Interviewer: The target is the cytotoxic translational repressor of a toxin-antitoxin stability system from Verrucomicrobiota.

Target sequence: MYQVTFSKQAMAELNKLGKIAQLEIIDAFGSLTSEQLEGGLKEIGRIHREGKTYYRLRTGEYRIYFELLEDSQTLHAHYILHHRTIADFVFRFKLPFKEETMFEQEDNFWKYLESLKK

Starting nanobody sequence: QVQLQESGGGLVQAGGSLRLSCTTSGRTLGSRIGSWFRQAPGEEREFVGAISGSVGITYYADSVKGRFTISRDNAKNTFYLQMNSLKTEDTAVYYCAARVSTLGDVFNPTIYWGQGTQVTVSS

This is the structural model for those sequences.
């Protein structure tokens, strides 16, 4: 079982939810296994960027972008995004496509996410 | 399928303490939210508190914060409600519940309920 940690942005997004919903996300995220991260689940995508592997979890209307910190056996959530945030990115950058796998390779997507941190 | 059974209810004087247990069978509670609700006669069921399955985080209704504590023992498939500084308004049937969701949508769980145990707080 992994430990879980959340960035300031991820925690802020969680705090907008009711407490039970927060517990549901935290518990589901913390119960992920190495076999689930290695593949086979449609809810989990892998993102290879600059020699590192990142992951996306789809759950309901949310996307959680996270990293496995192997040294500490920790899943660290960098972003928790409502799908509307994704739609805003697509609109703002006038992209012809909406597939997560396509824009997750774009530097401007990650720069946009960084701009959401106050 | 998950089945739940409460135990530990009874009569207690105001200011006293009581510990309820919820034992589960079927699937394990290791990755499931455990929760407690209560219902007084003629009232709607009220959320009391919840505990996460994997990380030990708890959440309580404002009316019981500081007086009630939820804990779990996954080896015994049991979670508990420790009730301290009991008040007459805590009189109710207490239900435990397990919330089971899929990874693809954690916001739409199936909720499995216990049968309830009576707690009566006398003045």
């Amino acid at each position: 079982m992994y430990q879980v940690t959340f960035s300031k942005q991820a925690m802020a997004e969680l705090n907008k939810l009711g407490k039970i919903a927060q517990l549901e996300i935290i518990d589901a995220f913390g119960s992920l296994t190495s076999e689930q991260l290695e593949g086979g689940l449609k809810e989990i995508g892998r993102i290879h960027r600059e020699g590192k592997t990142y992951y996306r979890l789809r759950t309901g209307e949310y996307r959680i972008y996270f990293e496995l910190l192997e040294d500490s056996q920790t899943l660290h959530a960098h972003y928790i995004l409502h799908h509307r945030t994704i739609a805003d990115f697509v609109f703002r950058f006038k992209l012809p496509f909406k597939e997560e796998t396509m824009f997750e390779q774009e530097d401007n997507f990650w720069k946009y996410l960084e701009s959401l941190k106050k | 399928q998950v089945q739940l059974q409460e135990s530990g209810g009874g009569l207690v004087q105001a200011g006293g303490s009581l510990r309820l247990s919820c034992t589960t069978s079927g699937r394990t509670l290791g990755s499931r939210i455990g929760s407690w609700f209560r219902q007084a006669p003629g009232e709607e069921r009220e959320f009391v508190g919840a505990i996460s399955g994997s990380v030990g985080i708890t959440y309580y209704a404002d009316s019981v914060k500081g007086r009630f504590t939820i804990s779990r023992d996954n080896a015994k498939n049991t979670f508990y409600l420790q009730m301290n500084s009991l008040k007459t308004e805590d009189t109710a049937v207490y239900y435990c519940a397990a919330r089971v969701s899929t990874l693809g949508d954690v916001f739409n769980p199936t909720i499995y309920w216990g049968q309830g145990t009576q707690v009566t707080v006398s003045s």

Designer: All structures and binding effects here are computed rather than measured.

Interviewer: With the starting nanobody as the reference, what does G104L in CDR3 do?

Designer: It underperforms in silico by a wide margin, so glycine stays. G104 forms a backbone-to-backbone hydrogen bond with the target's loop residue G60, whereas the leucine mutant cannot be placed reliably on the target. Where two backbones come this close, there may be no room for a bulky side chain.

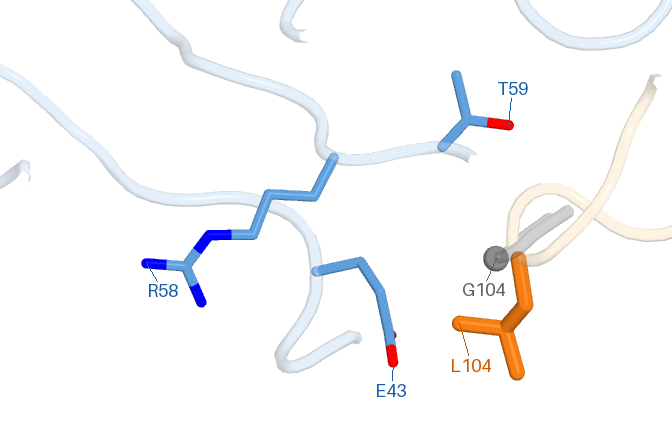
G104L is shown near target E43, R58 and T59, with the old side chain gray, the new one orange and target residues blue. Each close-up shows one of several predicted models, with close polar atoms joined by dashes; a bond that most other predictions lack is treated as absent in the text.

Interviewer: What about R32L in CDR1 together with L103Y in CDR3?

Designer: This mutant also heavily underperforms in silico and is dropped. Binder R32 only grazes target D27, but L103 nestles against target L32, E43, I44 and L57, and its backbone hydrogen-bonds to T59. The mutant has no dependable pose. Tyrosine may be too large or polar for that mostly hydrophobic patch, though the pairing leaves the cause open.

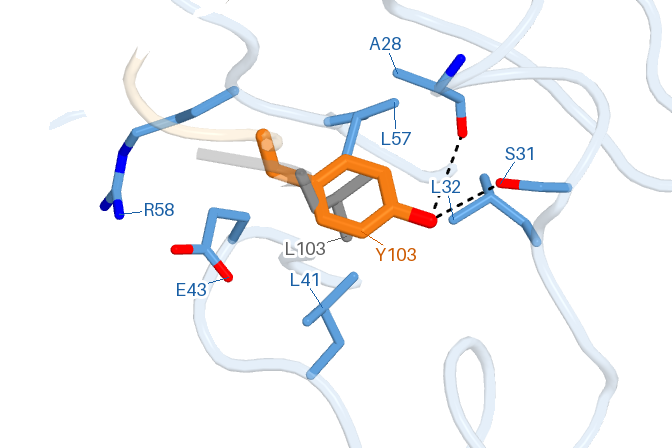
L103Y is shown among target residues including L32, E43 and L57.

Interviewer: And D105L, further along CDR3?

Designer: In silico it underperforms severely, leaving the reference unchanged. D105 rests against target G60, and with leucine the model finds no convincing arrangement of the complex. That contact alone does not explain so large a loss. Perhaps aspartate helps shape the loop or suits a position exposed to water.

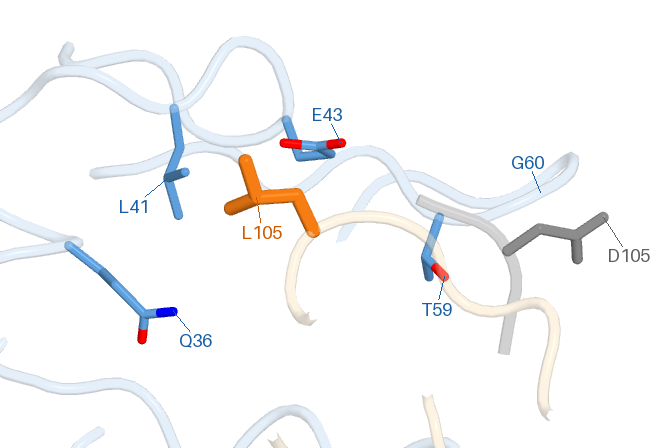
D105L is laid onto the reference pose, near target E43, T59 and G60.

Interviewer: How does V55F in CDR2 fare?

Designer: It outperforms the reference in silico and takes its place. Valine only brushes target V4, I26 and D27, while phenylalanine lies against target M1, V4, I26 and G30. The larger ring plausibly covers nonpolar surface between the target's N-terminal segment and its helix. Binder I33 also gains contact with target E24.

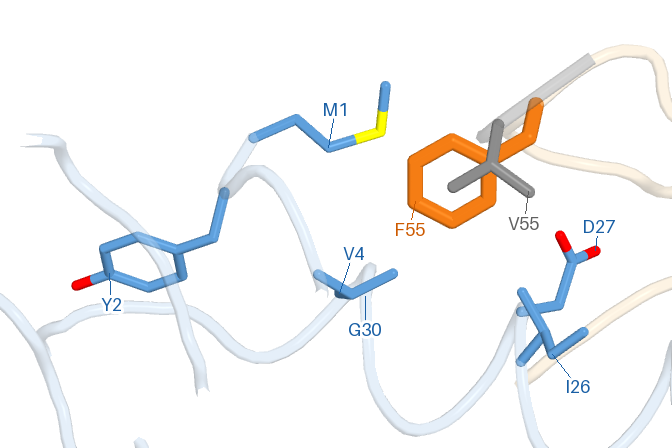
V55F is shown with target M1, Y2, V4, I26, D27 and G30.

Interviewer: With F55 in place, what comes of G53W in the same loop?

Designer: The mutant outperforms in silico, so W53 is carried forward. The contacts do not readily explain why: glycine's backbone hydrogen-bonds to target D27, while tryptophan hardly meets that residue. Elsewhere, binder R32 and V106 both reach target A28, and F55 loses target V4. The benefit may be indirect, through a shift in how the loops sit.

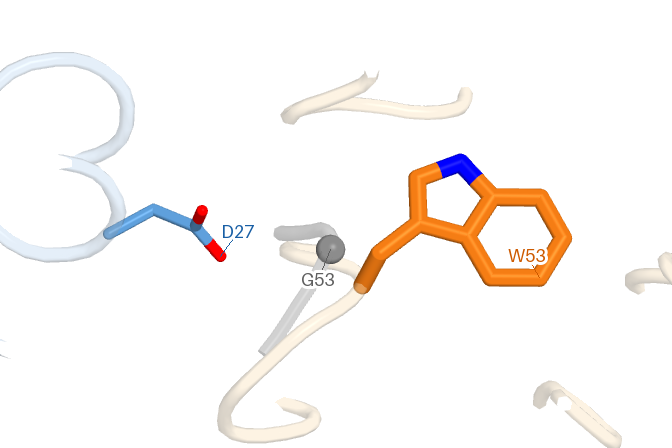
G53W is shown beside target D27.

Interviewer: What happens with R32P in CDR1?

Designer: It roughly matches the reference in silico and is not kept. Arginine now leans on target D27 and A28, whereas proline makes no lasting contact. Binder I33 picks up target D27, but S54 loses a hydrogen bond to it and D105 leaves target G60. Arginine's contacts appear dispensable.

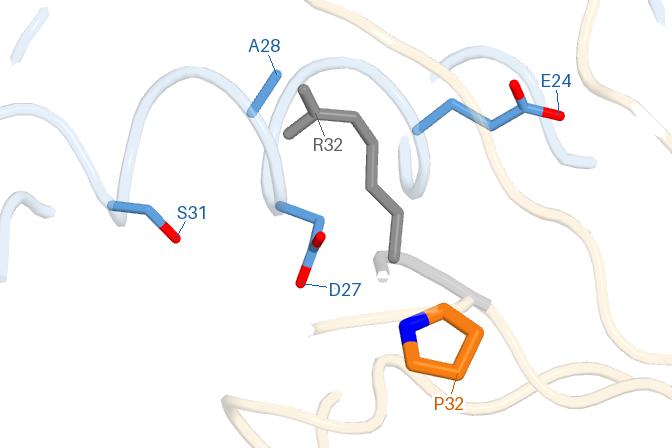
R32P is shown with target E24, D27, A28 and S31.

Interviewer: Back in CDR3, what does G104S give?

Designer: About the same performance in silico, so the reference retains glycine. Serine preserves the backbone hydrogen bond with target G60 and adds contact with target E43. Set beside the leucine result, this suggests that the position needs a small residue, though not necessarily glycine.

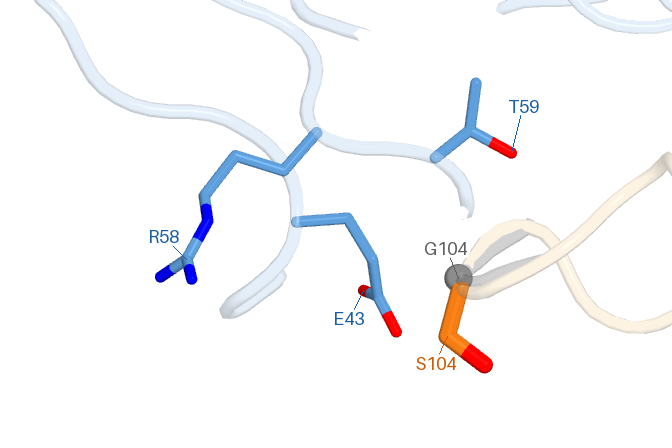
G104S is shown with target E43, R58 and T59.

Interviewer: How about A50M in CDR2?

Designer: It is about level in silico, and alanine stays. A50 sits at the fringe of target I20 and L23, and the longer methionine settles against I20. However, the binder's framework residue F47 loses I20, so one hydrophobic contact may simply replace another. Contacts also shuffle in CDR1, where R32 trades its packing for a backbone hydrogen bond to target D27.

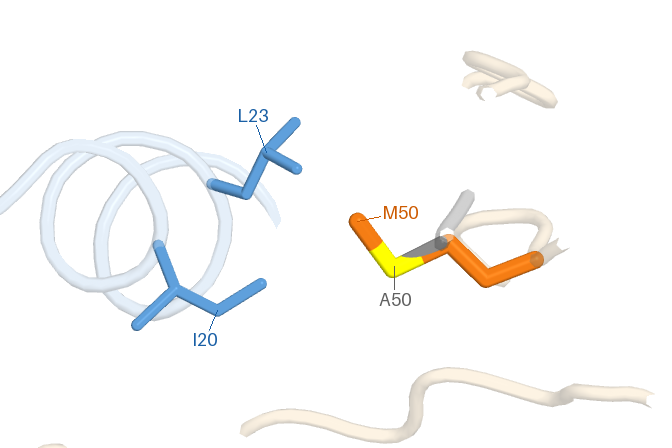
A50M is shown beside target I20 and L23.

Interviewer: What if R32L is paired with P109S in CDR3?

Designer: The pair performs on a par with the reference in silico, and neither is adopted. Binder position 32 exchanges packing against target D27 and A28 for a backbone hydrogen bond to D27. S109 hydrogen-bonds to target E24, which proline only skims. Among other shifts, binder L29 gains target L41, while I33 loses target E24 and F47 loses target I20. New hydrogen bonds need not help, since polar groups give up water to form them.

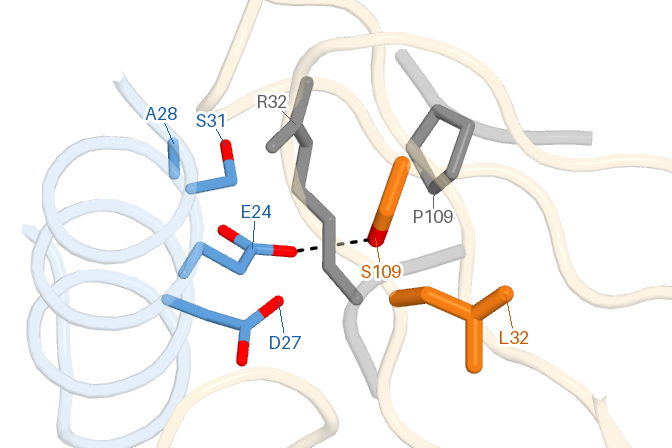
R32L and P109S are shown with target E24, D27, A28 and S31.

Interviewer: What is the effect of F55L in CDR2?

Designer: There is little change in silico, so F55 remains. Leucine keeps the ring's contacts with target I26 and G30 but gives up M1 and D27. Binder S54 gains a hydrogen bond to the backbone of target D27 and contact with target S31, while V106 loses target A28. With W53 present, an aromatic ring at 55 seems unnecessary.

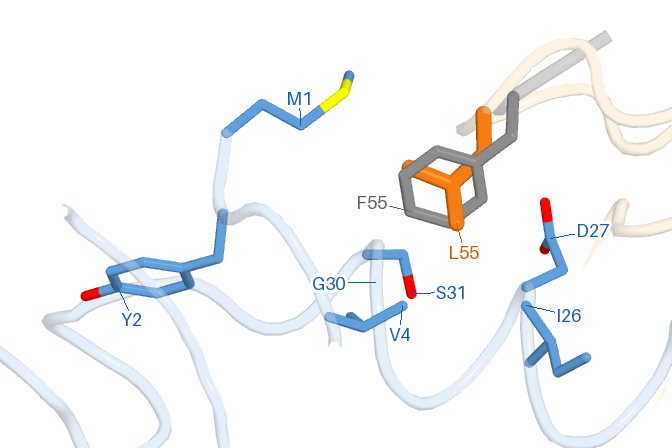
F55L is shown among target residues including M1, I26, D27 and G30.

Interviewer: And R32F in CDR1 combined with F55V, which restores the starting valine?

Designer: Together they outperform in silico, and the mutant becomes the reference. F32 makes a backbone hydrogen bond to target D27 in place of arginine's packing against D27 and A28. V55 contacts target V4 and I26, where phenylalanine covers M1, I26, D27 and G30.

Nearby, binder S31 meets target E24 and hydrogen-bonds to its backbone, and I33 gains target D27, although D105 and V106 lose some packing. CDR1 may sit better along the target helix, but neither mutation can be credited alone.

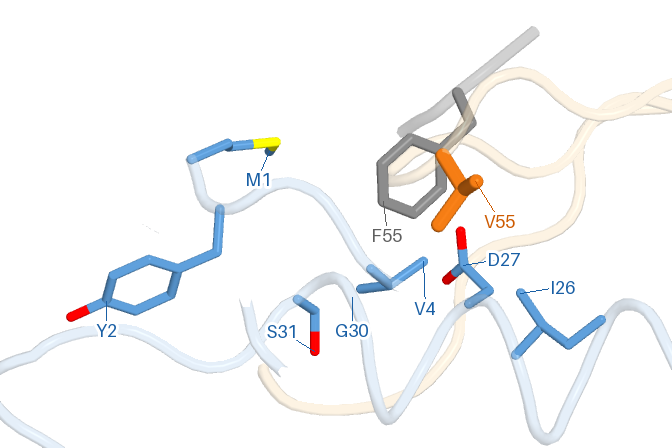
F55V is shown among target residues including M1, V4, I26 and G30.

Interviewer: From that reference, how do G104S and V106L in CDR3 compare?

Designer: They come out about even in silico and are set aside. S104 again keeps the bond with target G60 and adds E43. L106 retains the backbone hydrogen bond to target T59, but presses against A28 instead of valine's I25 and T59. Binder F107 gains target L14, L17 and I64, while F47, V55 and L103 lose hydrophobic contacts. The packing looks redistributed, with no net gain.

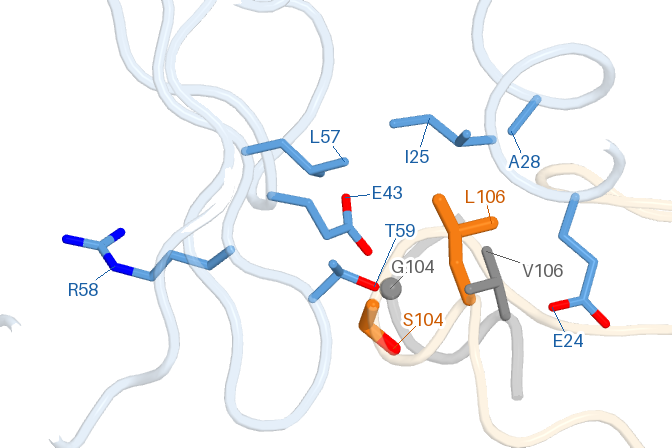
V106L and G104S are shown among target residues including I25, A28, E43 and T59.

Interviewer: What about S31R in CDR1 with R99S in CDR3?

Designer: That mutant underperforms sharply in silico, and the reference stands. R99 lies against target I20 and forms a salt bridge with target E24, while S99 offers only a hydrogen bond to E24. Binder R31 replaces serine's contacts at E24 with a salt bridge of its own and reaches target D27 and A28. Meanwhile, binder F32 and S52 lose hydrogen bonds to D27. Having a salt bridge to E24 is apparently not enough, though either mutation could be responsible.

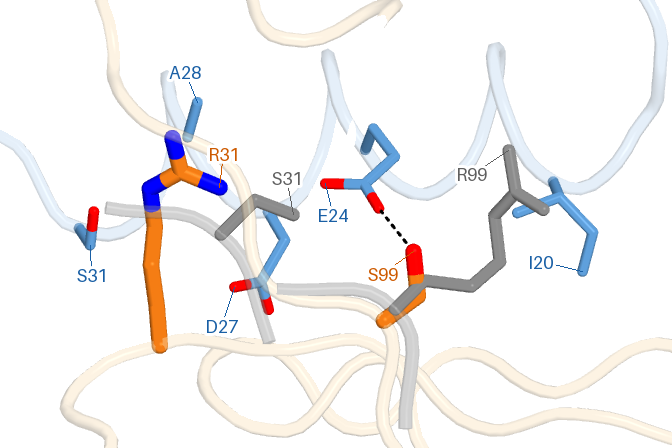
S31R and R99S are shown near target I20, E24, D27 and A28, with the old binder laid onto the new pose.

Interviewer: How does I33Y in CDR1 do?

Designer: It greatly underperforms in silico, so isoleucine is retained. I33 fits against L23, E24 and D27 on the target helix, and the tyrosine mutant yields no trustworthy pose. A long, rigid ring with a hydroxyl probably does not fit the space that isoleucine fills.

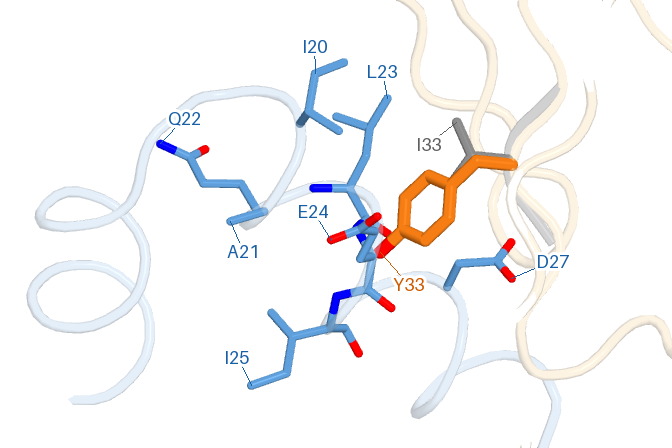
I33Y is laid onto the reference pose, near target L23, E24 and D27.

Interviewer: What results from L29S in CDR1 alongside G104S?

Designer: It is essentially a tie in silico, and neither is carried forward. L29 is only marginally in touch with target Q36 and L41, and serine just as faintly with Q36. S104 again adds target E43 while holding the bond with G60. Other CDR3 contacts shift both ways, with D105 regaining target G60 and L103 losing target L57, for example.

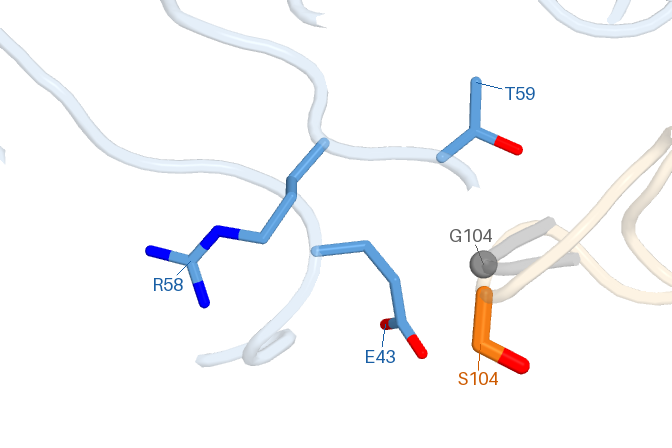
G104S is shown beside target E43, R58 and T59.

Interviewer: And L29F in CDR1 with P109A in CDR3?

Designer: The mutant performs much like the reference in silico and does not replace it. F29 loses leucine's faint contacts with target Q36 and L41, and A109 only skims target E24, as proline does. Binder D105 and V106 regain target G60 and E24, respectively, without evident benefit. Both mutated positions seem peripheral.

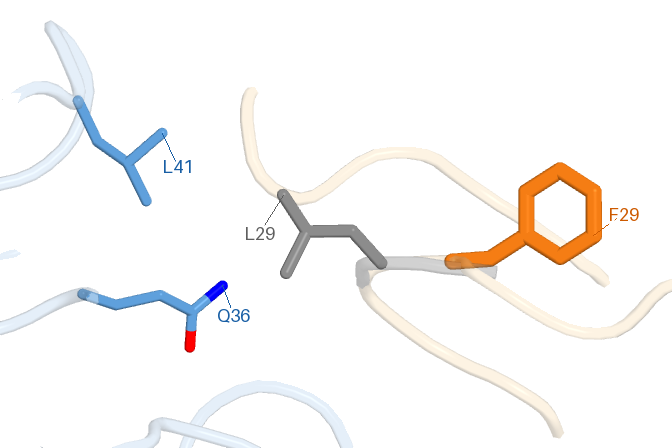
L29F is shown with target Q36 and L41.

Interviewer: Which design ranks best overall?

Designer: The one that differs from the start by R32F and G53W, with position 55 back at valine. It far outperforms the starting nanobody in silico, and its interface is predicted with confidence. In this model, the backbones of both F32 and W53 hydrogen-bond to target D27.

Its sequence is: QVQLQESGGGLVQAGGSLRLSCTTSGRTLGSFIGSWFRQAPGEEREFVGAISWSVGITYYADSVKGRFTISRDNAKNTFYLQMNSLKTEDTAVYYCAARVSTLGDVFNPTIYWGQGTQVTVSS

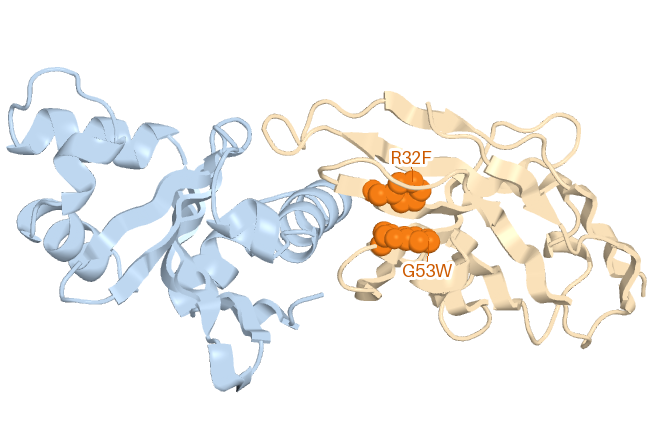
The whole final complex is shown with the target pale blue, the binder pale orange and the side chains that differ from the start as orange spheres.

Interviewer: What does this target want from a binder?

Designer: The predictions favor polar contacts to the acidic residues of its helix, flanked by hydrophobic packing. Target D27 takes hydrogen bonds from binder S52 and S54 and from the CDR1 and CDR2 backbones, while target E24 pairs with binder S31 and R99. Binder I33, F47, L103, V106 and F107 supply much of the packing, and the CDR3 backbone bonds to target T59 and G60.

They also favor tryptophan at binder position 53, phenylalanine at 32 together with valine at 55, and glycine or serine at 104. Position 55 accepts several hydrophobic side chains, and 29 and 109 appear tolerant. They argue against tyrosine at 33, leucine at 104 or 105, and the pairs R32L with L103Y and S31R with R99S. Extra contacts often leave predicted binding unchanged, so each gain should be weighed against what the rest of the interface gives up.